We began with a 115-residue nanobody modelled against the ribosomal protein L14E/L6E/L27E from Thermoactinomycetaceae.

Target sequence: MDVTVADNRPKLGQIVRVLRGREAGAYAIVIGFEEPHFVWLADGDQRKVDRPKKKNVKHIQPTHVVNEEIARVLKDVGRVPNAMLRYALNQYLLQHQSGEQKGE

Starting nanobody, numbered sequentially along the chain: EVQLVESGGGLVQTGDSLRLSCAASGSDTSDKIMAWFRQAPGKQRELVARVNVSGNTLYADFAKVRFTISRDTAKQTVYLQMSSLRPEDTAVYYCAVFIDDNIYWGQGTQVTVSS

Backbone model:
Amino acid sequence: MDVTVADNRPKLGQIVRVLRGREAGAYAIVIGFEEPHFVWLADGDQRKVDRPKKKNVKHIQPTHVVNEEIARVLKDVGRVPNAMLRYALNQYLLQHQSGEQKGE
Amino acid sequence: EVQLVESGGGLVQTGDSLRLSCAASGSDTSDKIMAWFRQAPGKQRELVARVNVSGNTLYADFAKVRFTISRDTAKQTVYLQMSSLRPEDTAVYYCAVFIDDNIYWGQGTQVTVSS
């Protein structure tokens, strides 16, 4: 019984790091899917919500952070404001990267 | 100034298919997210599906299998193809467009599914 394979993809509202391409090293948020291997990403700045970027799941690294408010707005309304994406990413970076790059 | 006009609603029987259309005018909507919502008696308005400029879609769980959103950007029209209709799909269906973080609504079209 293979119930464990049903939900291995990144989740709506999840913060991910891009591994390949021009955006390599940048963080973005999952705002959509294209089955079976692709996600749609936006950051509210370079990749605004209305013009997201499709990426193969092999070319991203999901973080442990899923922003539940963004997920809820996407599910309930269908569109999240760019400012909400920017805020979520900025808060993540302040909490996770500033601890690693404090000597800058 | 944007106007959305829905059409294609009506009374149908369980199991029928129906295609809703929404024509946009008064503003260019080809680069905007467009969506269908519905409001059943006694319930809050809820998202059915949305489509962005890249053609990416999101569906509510109840709609994922039975409904398809699509758009014709040249005609500034968004469609909702509904199949295997059930009485619980009875609702007023509204077209929406997102412009500058605002939602603009059509007047709605009634879909009634008899058992």

The nanobody sat across the end of a target helix and the neighboring strands. Its framework residues F37 and L47 rested on the target's helical V77. In the loop just beyond, target R79 met I33 from CDR1 and formed a salt bridge with D101 from CDR3, while binder F98 lay against both V77 and R79.

From CDR2, R50 hydrogen-bonded to the backbone of target I31 and G78. Binder S54 and N56 leaned on target W40, and N56 also hydrogen-bonded to the backbone of target F33.

Nothing here was measured: the structures were predicted, and every effect on binding was a computational judgment of the modelled interface. A script chose the replacements, and each mutant was built on the current lead and compared with it.

## D100G in CDR3

The first mutant, D100G, ranked lower than the starting design. Binder D100 had no steady contact with the target, yet with glycine there the nanobody could not be placed reliably, so direct contacts did not explain the result. Glycine loosens a backbone, and it may have unsettled the loop carrying F98 and D101.

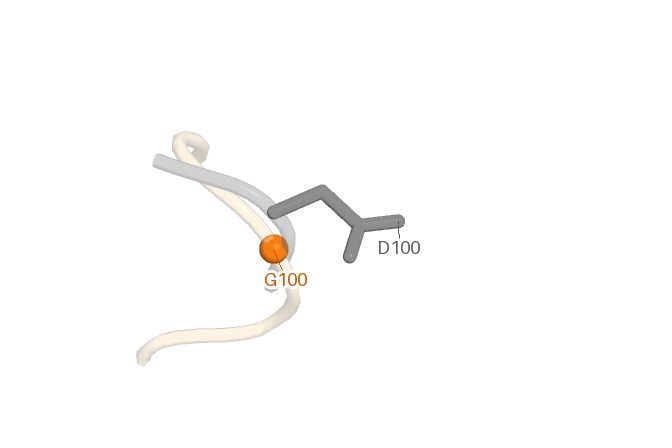
D100G is shown with no target residue near enough to draw; in the close-ups, the old side chain is gray, the new one orange and target residues blue. Each close-up shows one of several predicted models, with close polar atoms joined by dashes; only those that persist from model to model count as bonds in the text.

## N56F in CDR2

With N56F, the modelled interaction got much weaker. The asparagine had touched target W40 and hydrogen-bonded to the backbone of target F33, whereas the mutant had no dependable binding position. Phenylalanine might seem a natural partner for tryptophan, but its ring was probably too bulky here, and it offered no hydrogen bond.

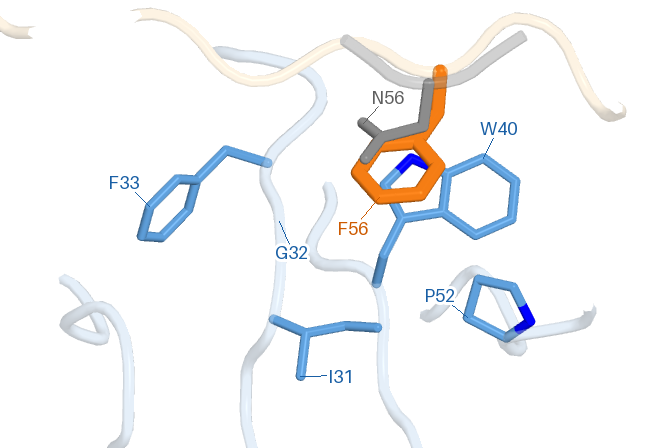
N56F is shown with target I31, G32, F33, W40 and P52.

## S54E in CDR2

S54E was computed to be favorable. Like the serine, the glutamate lay against target W40. Elsewhere, binder N52 came into contact with target P52, and binder N56 lost its hydrogen bond to the target backbone. The longer, charged side chain may have reseated CDR2, although no new salt bridge accounted for the gain. This mutant became the current lead.

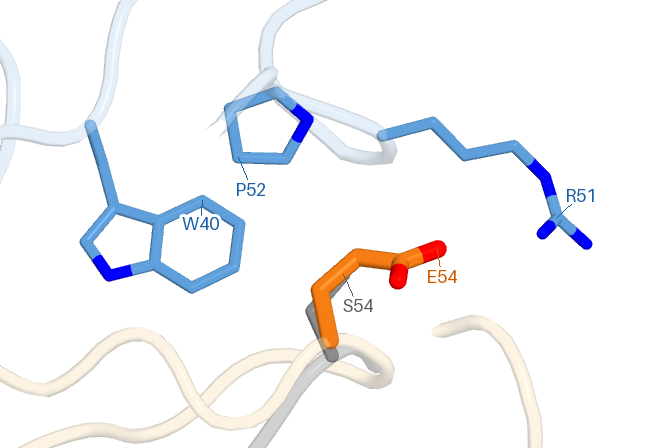
S54E is shown with target W40, R51 and P52.

## R50Y in CDR2

R50Y ranked far below the current lead. The binder's arginine had rested on target G78 and bridged the backbone of I31 and G78; with tyrosine, the placement became uncertain. Arginine can donate hydrogen bonds to several backbone carbonyls from the end of a flexible chain, which a stiff ring with one hydroxyl probably could not reproduce.

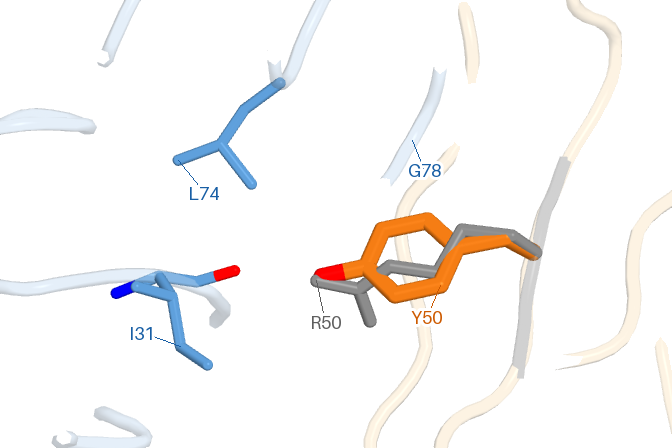
R50Y, laid onto the earlier design's pose, is shown with target I31, L74 and G78.

## D31E in CDR1

The modelled interaction got stronger with D31E. In the current lead, binder D31 had formed a salt bridge with target R51, while the glutamate only grazed target D50 and R51. In CDR2, however, N52 gained a hydrogen bond to the backbone of target V49, and V53 settled against target W40 as E54 drew away from it.

The benefit therefore seemed to come from a rearrangement that outweighed the lost salt bridge. D31E/S54E went forward as the current lead.

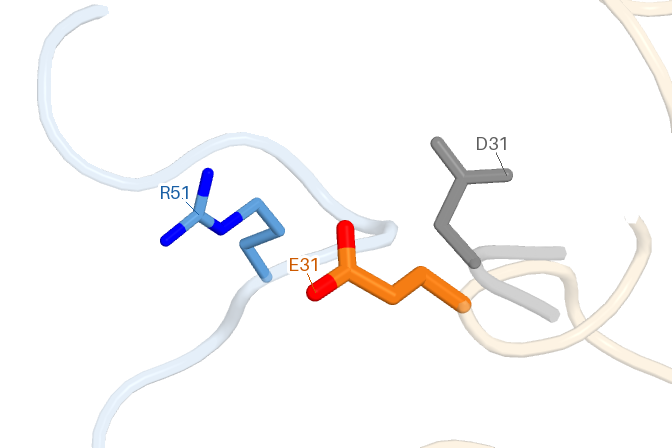
D31E is shown beside target R51.

## F98I in CDR3

F98I was computed to be strongly unfavorable. The phenylalanine had covered target V77 and R79, and the isoleucine mutant found no convincing position on the target. Hydrophobicity alone was evidently not enough. A broad, flat ring can meet both a valine and an arginine, and the smaller, branched side chain probably could not.

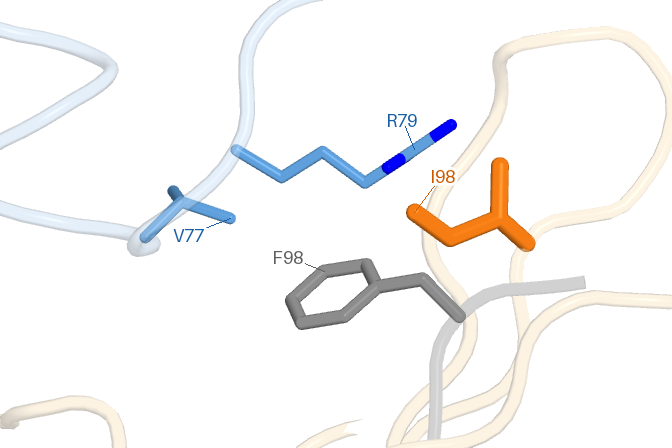
F98I is shown with target V77 and R79.

## N52D in CDR2

N52D ranked much lower. The hydrogen bond to the backbone of target V49 gave way to simple contact with target P52. Binder E54 returned to target W40, V53 left it, and binder L58 lost touch with target L12. Aspartate has nearly the shape of asparagine but cannot donate to a backbone carbonyl, and its charge may have been unwelcome near target D50.

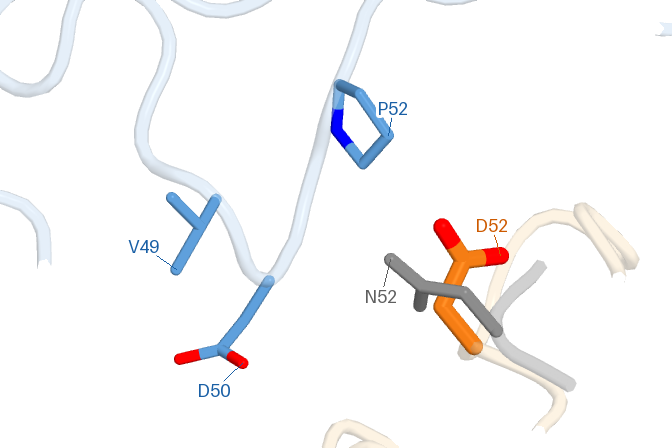
N52D is shown with target V49, D50 and P52.

## E31N in CDR1

Under E31N, the modelled interaction weakened sharply. Binder E31 had merely brushed target D50 and R51, and the asparagine made no lasting contact at all. The binder also lost the N52 hydrogen bond to target V49, the V53 contact with W40 and the L58 contact with L12. Binder E54 regained W40 and N56 regained its bond to target F33, without making up the difference.

Glutamate had now outranked both shorter side chains, suggesting that its reach, perhaps together with its charge, helped position the neighboring loop.

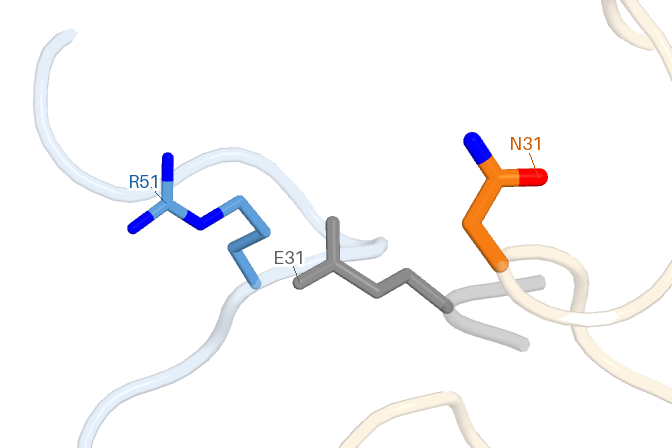
E31N is shown beside target R51.

## E54S in CDR2

Restoring the serine with E54S was computed to be highly unfavorable. The glutamate had only skimmed target E34 and W40, and the serine made fuller contact with W40. But binder V53 lost its own place on that tryptophan, and N52 lost its bond to target V49. This mutant kept E31, so the current lead's CDR2 arrangement appeared to need both glutamates.

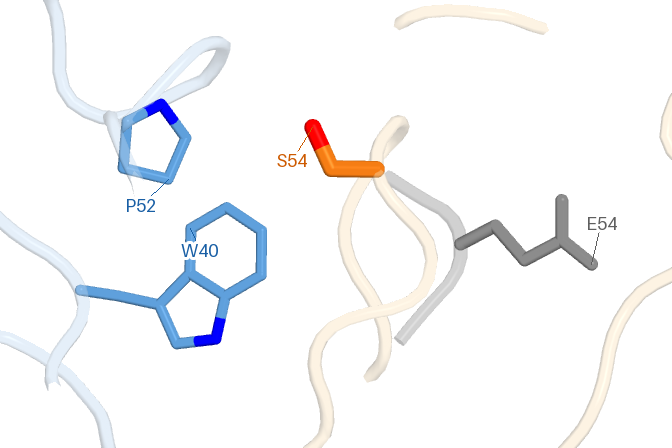
E54S is shown with target W40 and P52, with the old binder laid onto the new pose.

## D101W in CDR3

D101W fell far down the ranking. It removed the salt bridge to target R79, and the resulting complex could not be modelled with confidence. Tryptophan can stack against arginine, but here a large neutral ring was apparently a poor substitute for a compact negative charge.

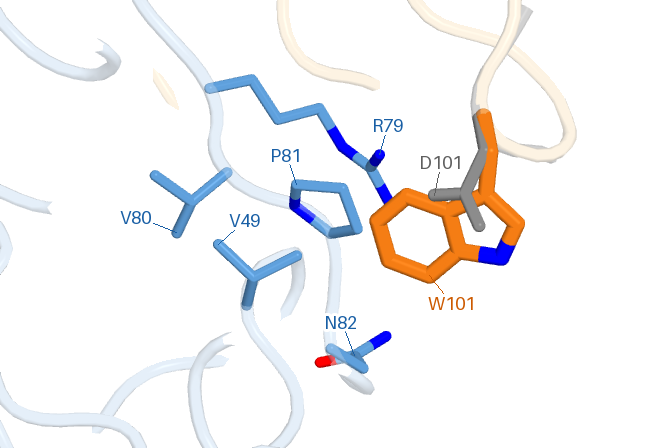
D101W, laid onto the earlier design's pose, is shown with target V49, R79, V80, P81 and N82.

## N52I in CDR2

The modelled interaction got weaker with N52I. Isoleucine rested against target D50 and P52, but the hydrogen bond to the V49 backbone was gone. Both replacements at this position had lost that bond, which pointed to the asparagine's amide as the useful feature. The smaller penalty here may have reflected isoleucine's lack of charge.

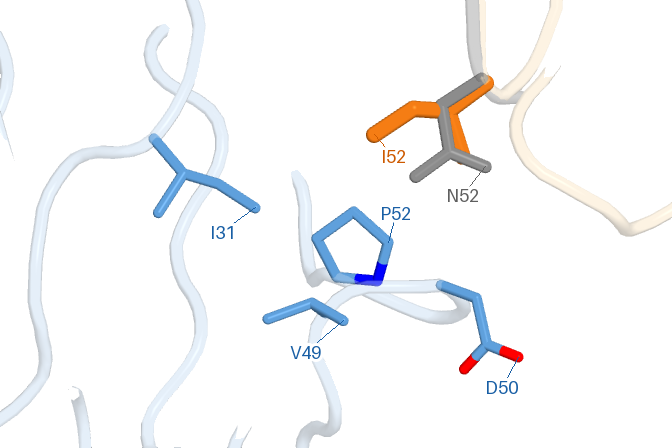
N52I is shown with target I31, V49, D50 and P52.

## I33T in CDR1

I33T was computed to be unfavorable. The threonine kept the isoleucine's contact with target R79 and added a hydrogen bond to target D50, while binder N52 lost its bond to V49. A new hydrogen bond was thus no guarantee of progress. Giving up nonpolar surface and disturbing a neighbor probably cost more than the hydroxyl supplied.

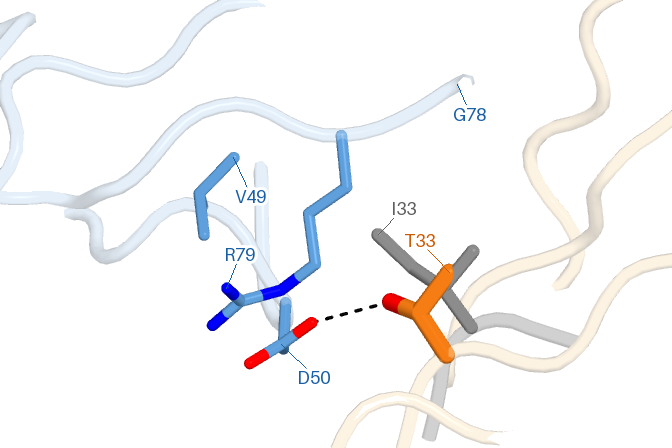
I33T is shown with target V49, D50, G78 and R79.

## N56H in CDR2

N56H ranked well below the current lead, by a large margin. Histidine kept the contact with target W40 and restored a hydrogen bond to the F33 backbone. However, binder R50 lost its bond to target I31, N52 lost its bond to V49, and V53 came off W40. Phenylalanine had also fared badly here, so ring bulk seemed the likelier problem, even when a hydrogen bond was available.

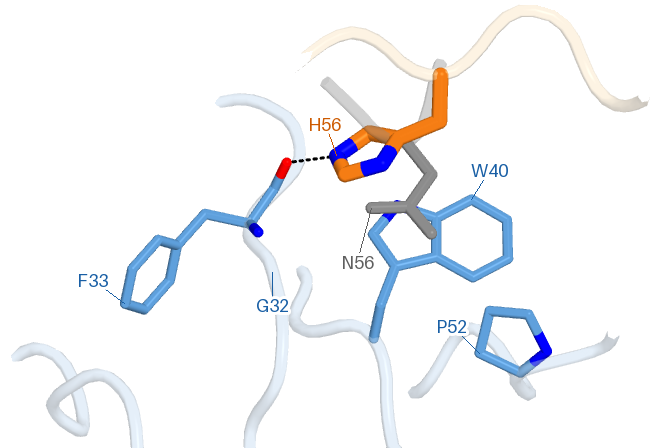
N56H is shown with target G32, F33, W40 and P52.

## D101Y in CDR3

With D101Y, the modelled interaction became far weaker. The salt bridge to target R79 was again removed, and again no trustworthy placement emerged. Tyrosine's hydroxyl did not stand in for the carboxylate. Since both replacements were large and neutral, we could not separate lost charge from added bulk.

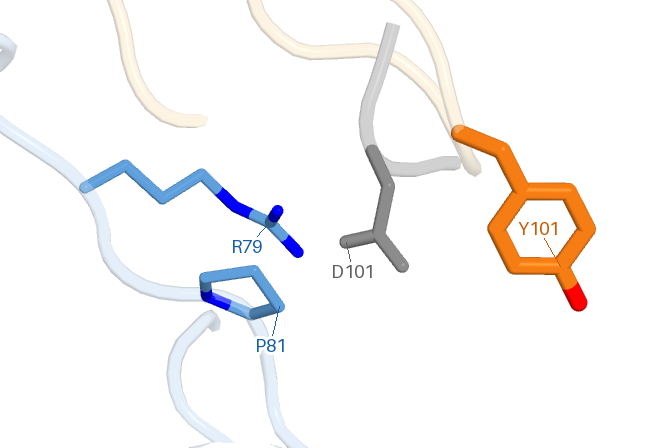
D101Y, laid onto the earlier design's pose, is shown with target R79 and P81.

## V53Q in CDR2

V53Q ranked lower. The valine had sat against target W40, whereas glutamine made only glancing contact with target D50 and R51. Binder L47 also lost contact with target D76, and N52 lost its bond to V49. A compact nonpolar group probably suited the tryptophan better than a long, polar one.

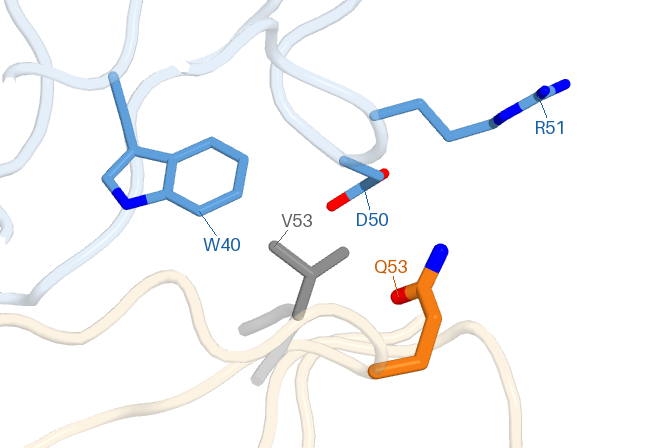
V53Q is shown with target W40, D50 and R51.

## L58F in CDR2

L58F was computed to be very unfavorable. The leucine had nestled among target L12, F33 and L74, and with phenylalanine the nanobody's position was left in doubt. Both side chains are hydrophobic, so shape was the likely cause: the patch accommodated leucine but perhaps had no room for a rigid ring.

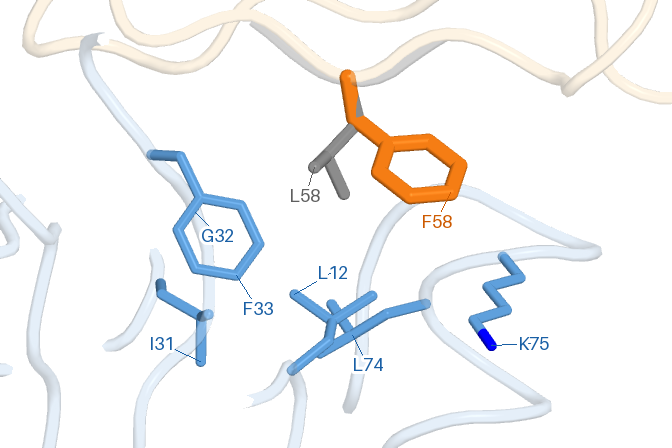
L58F, laid onto the earlier design's pose, is shown with target L12, I31, G32, F33, L74 and K75.

## I33E in CDR1

I33E weakened the modelled interaction greatly. Isoleucine had lain against target R79, but the glutamate mutant gave no reliable complex, despite the prospect of pairing with that arginine. Target D50 was also nearby and may have repelled it. Together with the threonine result, this suggested a preference for nonpolar contact with R79 at this position.

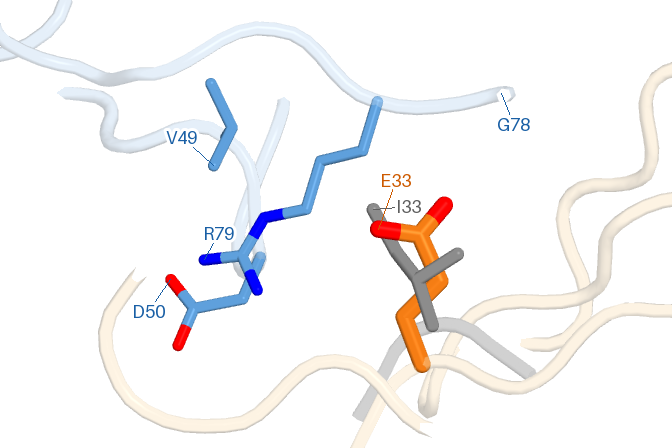
I33E is shown with target V49, D50, G78 and R79.

## What the predictions favored

The best design overall was D31E/S54E. It ranked far higher than the start, and its predicted interface was moderately confident.

Final sequence: EVQLVESGGGLVQTGDSLRLSCAASGSDTSEKIMAWFRQAPGKQRELVARVNVEGNTLYADFAKVRFTISRDTAKQTVYLQMSSLRPEDTAVYYCAVFIDDNIYWGQGTQVTVSS

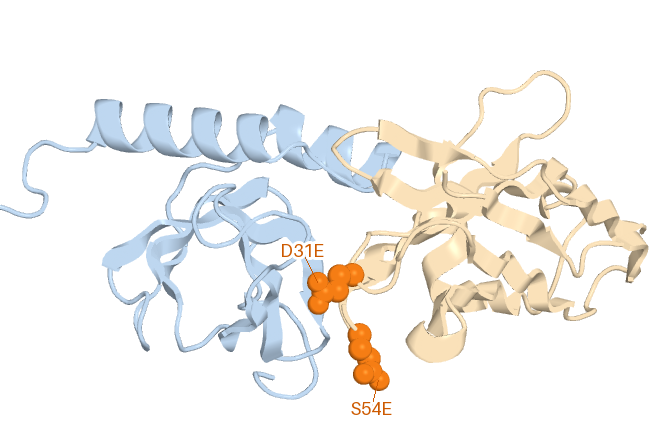
The whole final complex is shown with the target in pale blue, the binder in pale orange and the side chains that differ from the start as orange spheres.

Around target V77 and R79, the predictions favored an aromatic ring at binder position 98, a nonpolar isoleucine at 33 and a compact acid at 101. Framework F37 and L47 also rested on V77, but were never varied. For the target's exposed backbone, the preference was for hydrogen-bond donors: binder R50 toward I31 and G78, and binder N52 toward V49.

The hydrophobic surfaces suited modest side chains, with binder V53 and N56 against target W40, and binder L58 among target L12, F33 and L74. Glutamates at binder positions 31 and 54 were favored although they hardly met the target, probably because of how they seated CDR2.

The predictions argued against rings at binder positions 50, 56, 58 and 101, polar replacements at 33 and 53, losing the amide at 52 or the ring at 98, and glycine at 100. Above all, they favored keeping this set of contacts intact over gaining a single new one at its neighbors' expense.